A protein surface built from strands beside a helix poses a mixed chemical problem. Exposed backbone and charged side chains give up water when they are covered and need polar partners in return, while the aromatic and aliphatic groups among them call for close packing. The ribosomal subunit interface protein from Bacteroidota presents such a surface, here to a nanobody. All structures described are models, and the effects on binding are estimates drawn from them, untested by experiment.

Target sequence: MNMKMQSIGFKADSKLEAFINQKFKKLEKLESTITGYDVILNLDKSSTKDNKVVEVKIKVPGSELFAKKKSTSFEEAADLVSEALRTQILKYKEVKANK

Starting nanobody: EVQLVESGGGLVQPGGSLRLSCAASGFTFSEYWMSWVRQAPGKGLEWVATITDIGIPLDYVDSVQGRFTISRDNAKKSLYLQMNSLRAEDTAVYYCARVPPSSPLSPEGVDKRGQGTLVTVSS

The two are predicted to dock like this:
């Protein structure tokens, strides 16, 4: 699995990076054809609350999936993104099966 | 050139439904993610929903979640928004928008949009 991770407005430590990696690696169990992840962790300095933003784009055959959520922590935002991507993966599998 | 033409707007009572359509031309519609964005009177642009090039809805703004459905028909080069349980706060000009990959869930990220179709929800 190929994950590209970028942090904006702060420097992510190895614990956060490991959490992000483990969180999104689980999506491969739902869809084994995922070829990569582009992850952006953004500290939105224009706000002091709910300013931890996680954006994830995943590559699948024939398309891409995307979610962006924000929360009080990057870990919680990543959980929200993971839930959104899970829903999209299930729809992707449905679309793929009907081809 | 790239053209997006929205239709289906009108006056509707609260609780009613409308289906918006967008006809696309001048680009390979099936290769682009698409969004609906809206602008209420006197307000800025608000992102409403985004759908991938292969027809997977990505997300909706919280205020319309469960009431609106984005869809597309690539053979007809058309984008749709089914709006149910309409409320007065849904009153806006609705725009069909082509989306660059860097900001798919934001009104600032659209690279092309149509002229819009007005939806008025009023008793």
């Amino acid at each position: 699995m190929n994950m590209k991770m970028q942090s904006i407005g702060f420097k992510a430590d190895s614990k956060l990076e490991a959490f992000i990696n483990q969180k999104f690696k689980k999506l491969e169990k739902l869809e084994s054809t995922i070829t990569g992840y582009d992850v952006i962790l953004n500290l939105d300095k224009s706000s002091t609350k709910d300013n931890k933003v996680v954006e994830v784009k995943i590559k699948v055959p024939g398309s891409e999936l995307f979610a962006k959520k924000k929360s009080t922590s990057f870990e919680e935002a990543a959980d929200l993104v993971s839930e959104a991507l899970r829903t999209q993966i299930l729809k992707y599998k449905e679309v793929k099966a009907n081809k | 050139e790239v053209q997006l033409v929205e239709s289906g707007g009108g006056l509707v009572q609260p609780g009613g439904s409308l289906r918006l359509s967008c006809a696309a031309s001048g680009f390979t519609f099936s290769e682009y993610w698409m969004s609906w964005v809206r602008q209420a009177p006197g307000k800025g642009l608000e992102w409403v929903a985004t759908i991938t090039d292969i027809g997977i809805p990505l997300d909706y703004v919280d205020s319309v979640q469960g009431r609106f459905t984005i869809s597309r028909d690539n053979a007809k080069k058309s984008l749709y928004l089914q709006m149910n349980s309409l409320r007065a706060e849904d009153t806006a000009v609705y725009y069909c928008a082509r989306v660059p990959p860097s900001s798919p869930l934001s009104p600032e990220g659209v690279d092309k949009r149509g002229q819009g179709t007005l939806v008025t929800v009023s008793s």

Residues are numbered sequentially along each chain, without an antibody scheme. At the outset, the binder's Trp33 in CDR1 and Pro104 and Leu105 in CDR3 gather around target Phe66, while CDR2 spans strand and helix. Each step mutates the template, meaning the best design so far.

The first step, Leu58→Gln in CDR2, is predicted to be very harmful. The leucine uses its backbone to hydrogen-bond with Gln88 on the target helix. Glutamine could offer the same backbone groups, yet the variant cannot be placed reliably on the target, so contacts do not explain the loss.

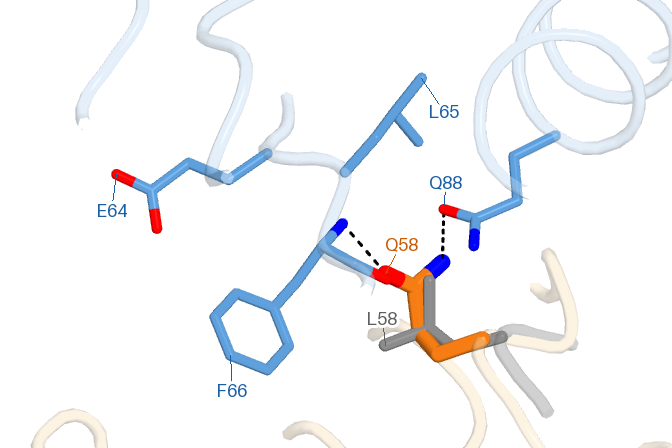
Leu58→Gln near target Glu64, Leu65, Phe66 and Gln88, with the old side chain gray, the new one orange and target residues blue. In every panel, a dashed line is a polar contact in that particular model; the description keeps to bonds found in a majority of the models.

Asp53→Asn, also in CDR2, comes out ahead in the prediction and enters the template. Aspartate hydrogen-bonds to target Ser63; asparagine keeps that bond and adds one to the backbone of target Gly62. The amide probably suits this spot because it supplies a hydrogen-bond donor with almost no change in shape.

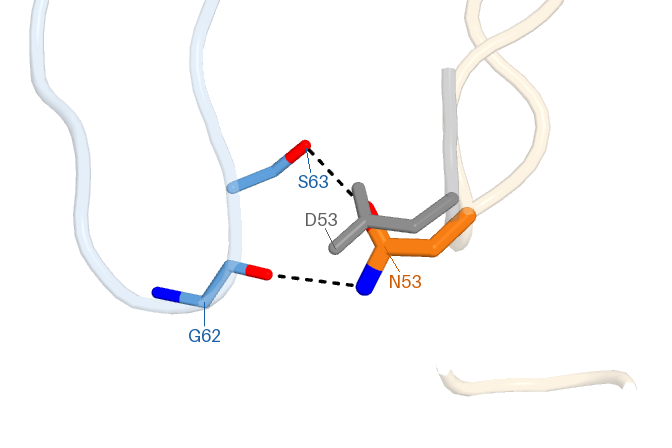
Asp53→Asn beside target Gly62 and Ser63.

Made together in CDR2, Gly55→Ser and Asp59→Glu rank lower and are dropped. Ser55 only grazes target Lys91, where glycine has no stable contact. Glu59 exchanges the aspartate's salt bridge with target Lys69 for a hydrogen bond to the backbone of target Lys68, and binder Pro104 leaves target Phe66. The broken ion pair is a plausible cost, although neither mutation is tested alone.

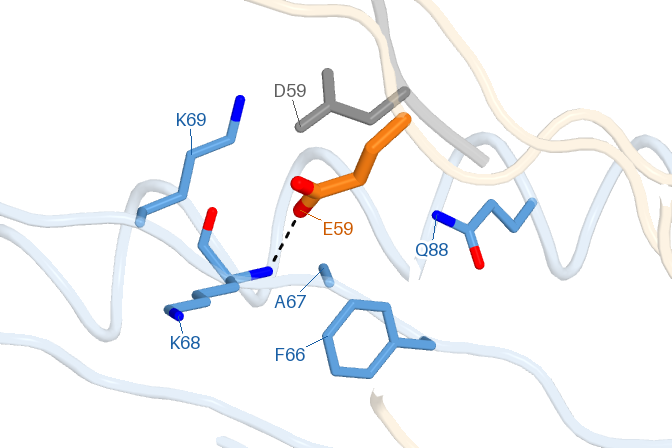
Asp59→Glu with target Phe66, Ala67, Lys68, Lys69 and Gln88.

In CDR3, Pro101→Leu is predicted to be harmless but no help, and proline stays. Proline brushes target Lys57, and leucine brushes both Lys57 and Glu64. The larger hydrocarbon apparently finds little to grip at these charged target residues.

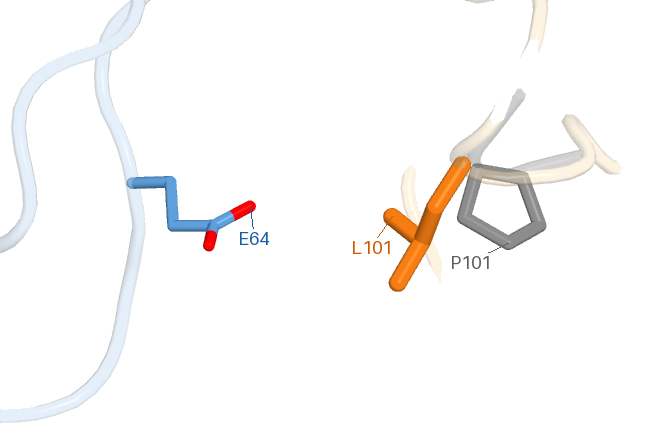
Pro101→Leu beside target Glu64.

With Pro101→Arg, the modelled interface improves greatly, and arginine joins the template. The glancing contact with target Lys57 becomes a hydrogen bond from the backbone of binder residue 101. Replacing proline frees the main chain, but so does leucine, which suggests that arginine's positive charge near target Glu64 also matters.

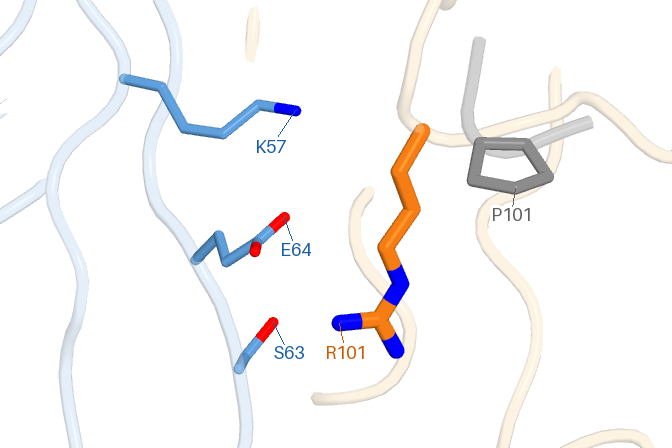
Pro101→Arg with target Lys57, Ser63 and Glu64.

The Arg101→His variant is predicted to bind worse, so arginine remains. Histidine preserves the backbone bond to target Lys57 and forms a hydrogen bond with target Glu64. Being shorter and mostly neutral, it may nevertheless complement the carboxylate less well.

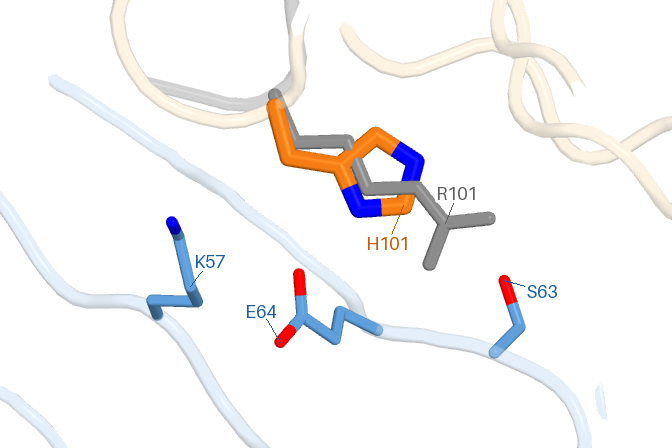
Arg101→His near target Lys57, Ser63 and Glu64.

Back in CDR2, Ile54→His ranks far lower and is set aside. Isoleucine rests against target Ser63 and Tyr92, bridging strand and helix. The histidine variant has no dependable binding geometry, so it is only an inference that a flat, polar ring fits poorly there.

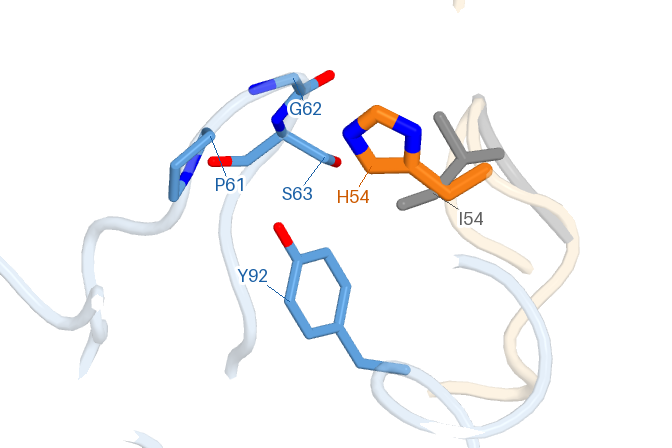
Ile54→His, laid onto the template's pose, with target Pro61, Gly62, Ser63 and Tyr92.

Ile54→Gly comes out far behind in the prediction. Glycine has no side chain to lay against target Ser63 and Tyr92, and the placement of the nanobody is again uncertain. Together, the two replacements suggest a need for nonpolar bulk, and the template keeps isoleucine.

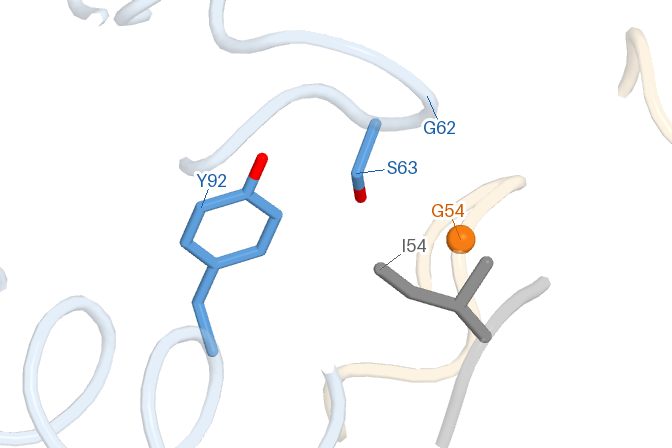
Ile54→Gly with target Gly62, Ser63 and Tyr92.

The next step combines Trp33→Phe with Arg101→Phe, and the modelled interface deteriorates sharply. Both new rings lie against target Glu64, but binder residue 33 loses target Phe66 and residue 101 loses its backbone bond to target Lys57. Binder Leu58 gains contact with target Leu65 as binder Ile56 leaves target Val95. Flanking a carboxylate with nonpolar rings is probably unfavorable, though this pair cannot apportion the blame. Neither mutation is kept.

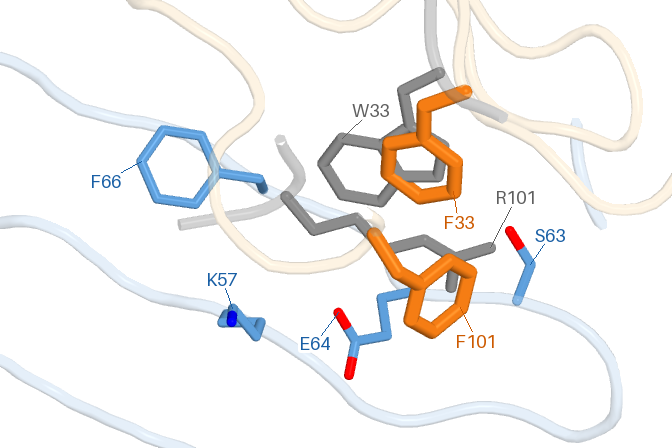
Trp33→Phe and Arg101→Phe with target Lys57, Ser63, Glu64 and Phe66.

Thr52→His in CDR2 is predicted to be strongly harmful and is discarded. Threonine only skims target Ser63 and Glu64, whereas histidine hydrogen-bonds to the former and to the backbone of the latter. However, binder Asn53 loses its bonds to target Gly62 and Ser63, and binder Ile54 parts from that serine. The ring seems to gain its bonds by displacing its neighbors.

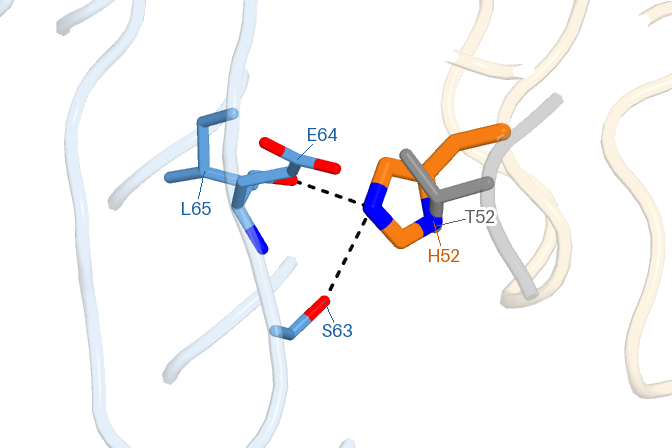
Thr52→His beside target Ser63, Glu64 and Leu65.

Asn53→Phe ranks far below the template. A phenyl ring cannot reproduce the amide's hydrogen bonds to target Ser63 and the backbone of target Gly62, and it may crowd that loop. The model gives no trustworthy arrangement in which to check this.

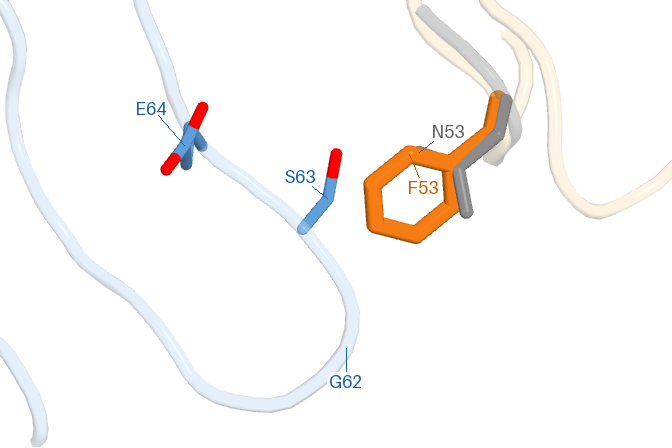
Asn53→Phe, laid onto the template's pose, with target Gly62, Ser63 and Glu64.

Arg101→Phe alone gives a variant predicted to bind much worse. The backbone bond to target Lys57 gives way to faint contact with that lysine and target Glu64. Binder Ile56 again leaves target Val95, while binder Leu58 settles against target Gln88. This mutation thus suffices for a large loss, leaving the separate effect of Trp33→Phe unknown. Arginine stays.

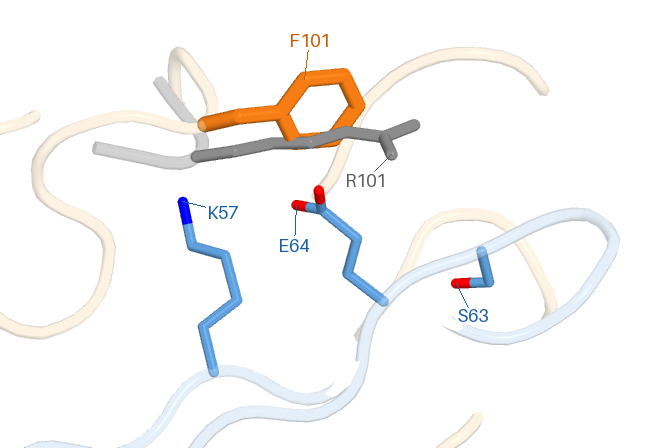
Arg101→Phe near target Lys57, Ser63 and Glu64.

Thr52→Asn with Ser103→Asp is predicted to be helpful, and both pass into the template. In place of threonine's light touch, Asn52 hydrogen-bonds to target Ser63 and the backbone of target Glu64. Histidine does the same, but the smaller amide leaves the bonds of binder Asn53 intact. Binder Leu58 gives up a contact with target Phe66. Residue 103 in CDR3 has no lasting target contact in either form, so Asn52 is the likelier contributor, though the two are not separated.

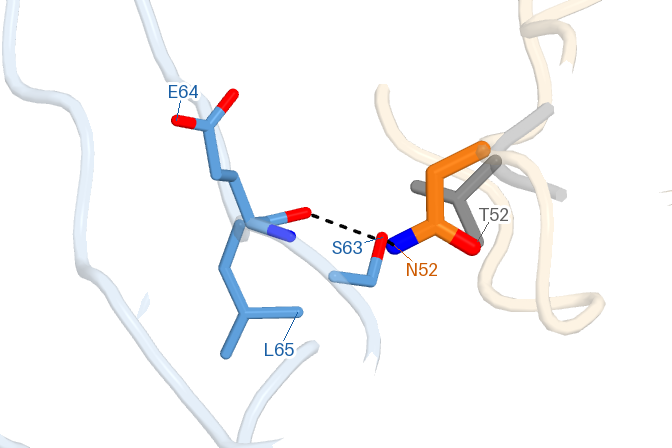
Thr52→Asn beside target Ser63, Glu64 and Leu65.

In CDR1, Trp33→Tyr falls far behind in the prediction and is not retained. Tryptophan lies against target Glu64 and Phe66, while tyrosine instead hydrogen-bonds to the glutamate's backbone and side chain. Binder Arg101 loses both its bond to target Lys57 and the salt bridge it makes with target Glu64 in this template. The hydroxyl may compete for the carboxylate while the smaller ring covers less surface.

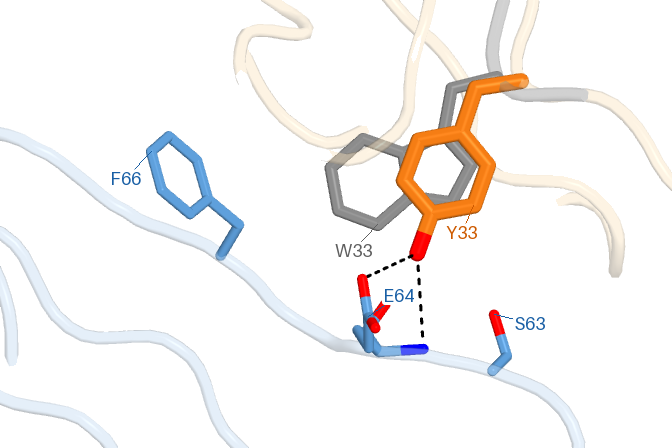
Trp33→Tyr with target Ser63, Glu64 and Phe66.

The modelled interface deteriorates severely with Asn53→Ile, and asparagine stays. Hydrogen bonds to target Gly62 and Ser63 dwindle to marginal contact. Farther away, binder Trp33, Ile56 and Arg101 lose contacts with target Glu64, Val95 and Lys57, respectively. The amide's bonds may therefore help to seat the whole nanobody.

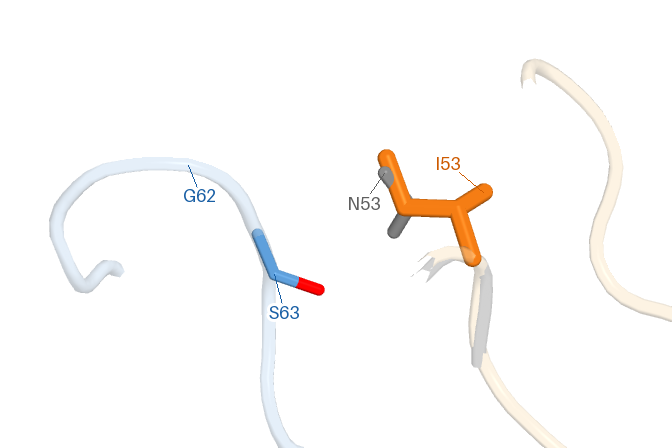
Asn53→Ile beside target Gly62 and Ser63.

Pro104→His in CDR3 ranks much lower and is rejected. Proline sits against target Phe66, but histidine scarcely reaches that ring or target Lys57. Binder Leu105 also leaves Phe66, and binder Arg101 loses its backbone bond and salt bridge. Proline probably both supplies a nonpolar face and holds the loop in shape.

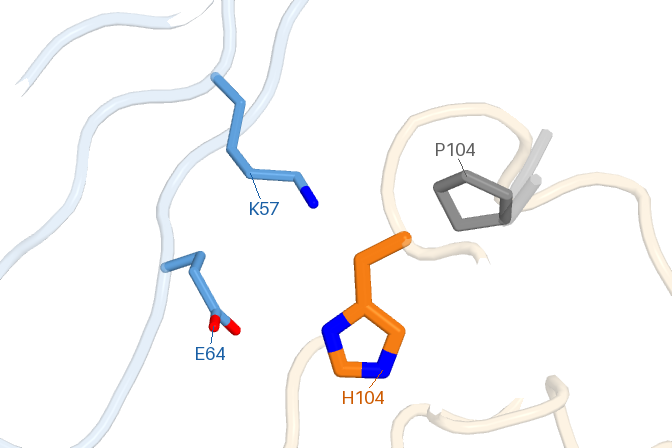
Pro104→His with target Lys57 and Glu64, the old binder laid onto the new pose.

Leu105→Phe comes out about level in the prediction, leaving the template unchanged. Phenylalanine keeps leucine's contact with target Phe66 and extends to target Lys68, while binder Arg101 loses its backbone bond to target Lys57. Gain and loss may roughly cancel.

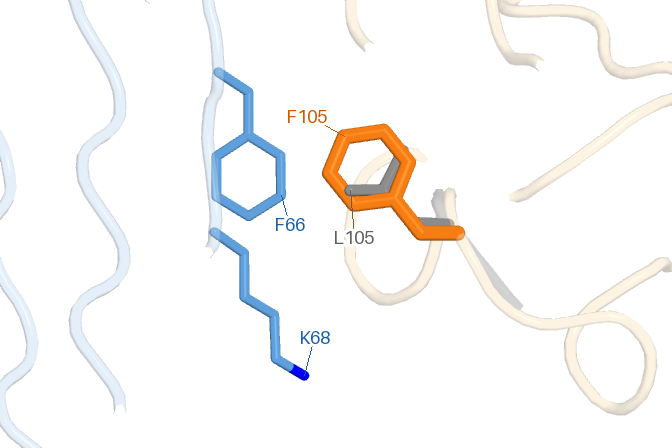
Leu105→Phe with target Phe66 and Lys68.

Leu58→Gln, repeated on the current template, is again predicted to be very harmful. This time the model shows the backbone bond to target Gln88 retained, with new hydrogen bonds to that residue and the backbone of target Phe66. Yet binder Ile56 leaves target Val95, and binder Arg101 loses its links to target Lys57 and Glu64. Satisfying the new amide may shift the nanobody at the expense of more valuable contacts.

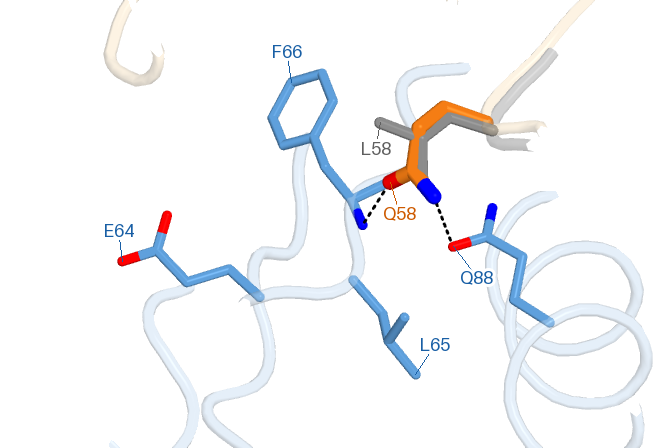
Leu58→Gln on the current template, near target Glu64, Leu65, Phe66 and Gln88.

The best design carries Thr52→Asn, Asp53→Asn, Pro101→Arg and Ser103→Asp. It is predicted to bind far better than the start, and its interface is modelled with confidence.

Final nanobody: EVQLVESGGGLVQPGGSLRLSCAASGFTFSEYWMSWVRQAPGKGLEWVATINNIGIPLDYVDSVQGRFTISRDNAKKSLYLQMNSLRAEDTAVYYCARVPRSDPLSPEGVDKRGQGTLVTVSS

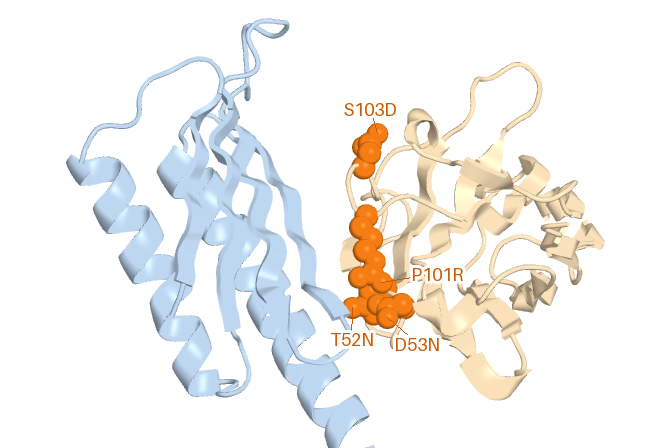
The final complex, with the target pale blue, the binder pale orange and side chains that differ from the start as orange spheres.

Against this target, the predictions favor compact amides at binder positions 52 and 53, which bond to target Ser63 and the backbone on either side, although Asn52 is assessed only alongside Asp103. They favor arginine at 101, where it engages target Lys57 and Glu64, and, less certainly, aspartate at 59 opposite target Lys69.

The favored packing comes from binder Ile54 against target Tyr92, with the unvaried Ile56 bridging target Leu65 and the helix from Gln88 to Val95, and leucine retained at 58. Binder Trp33, Pro104 and Leu105 surround target Phe66, and position 105 also accepts phenylalanine. The predictions argue against histidine at 52 or 104, nonpolar residues at 53 or 101, tyrosine at 33, and loss of the aliphatic side chains at 54 and 58. In these models, an added hydrogen bond is a poor bargain when it dislodges established contacts elsewhere.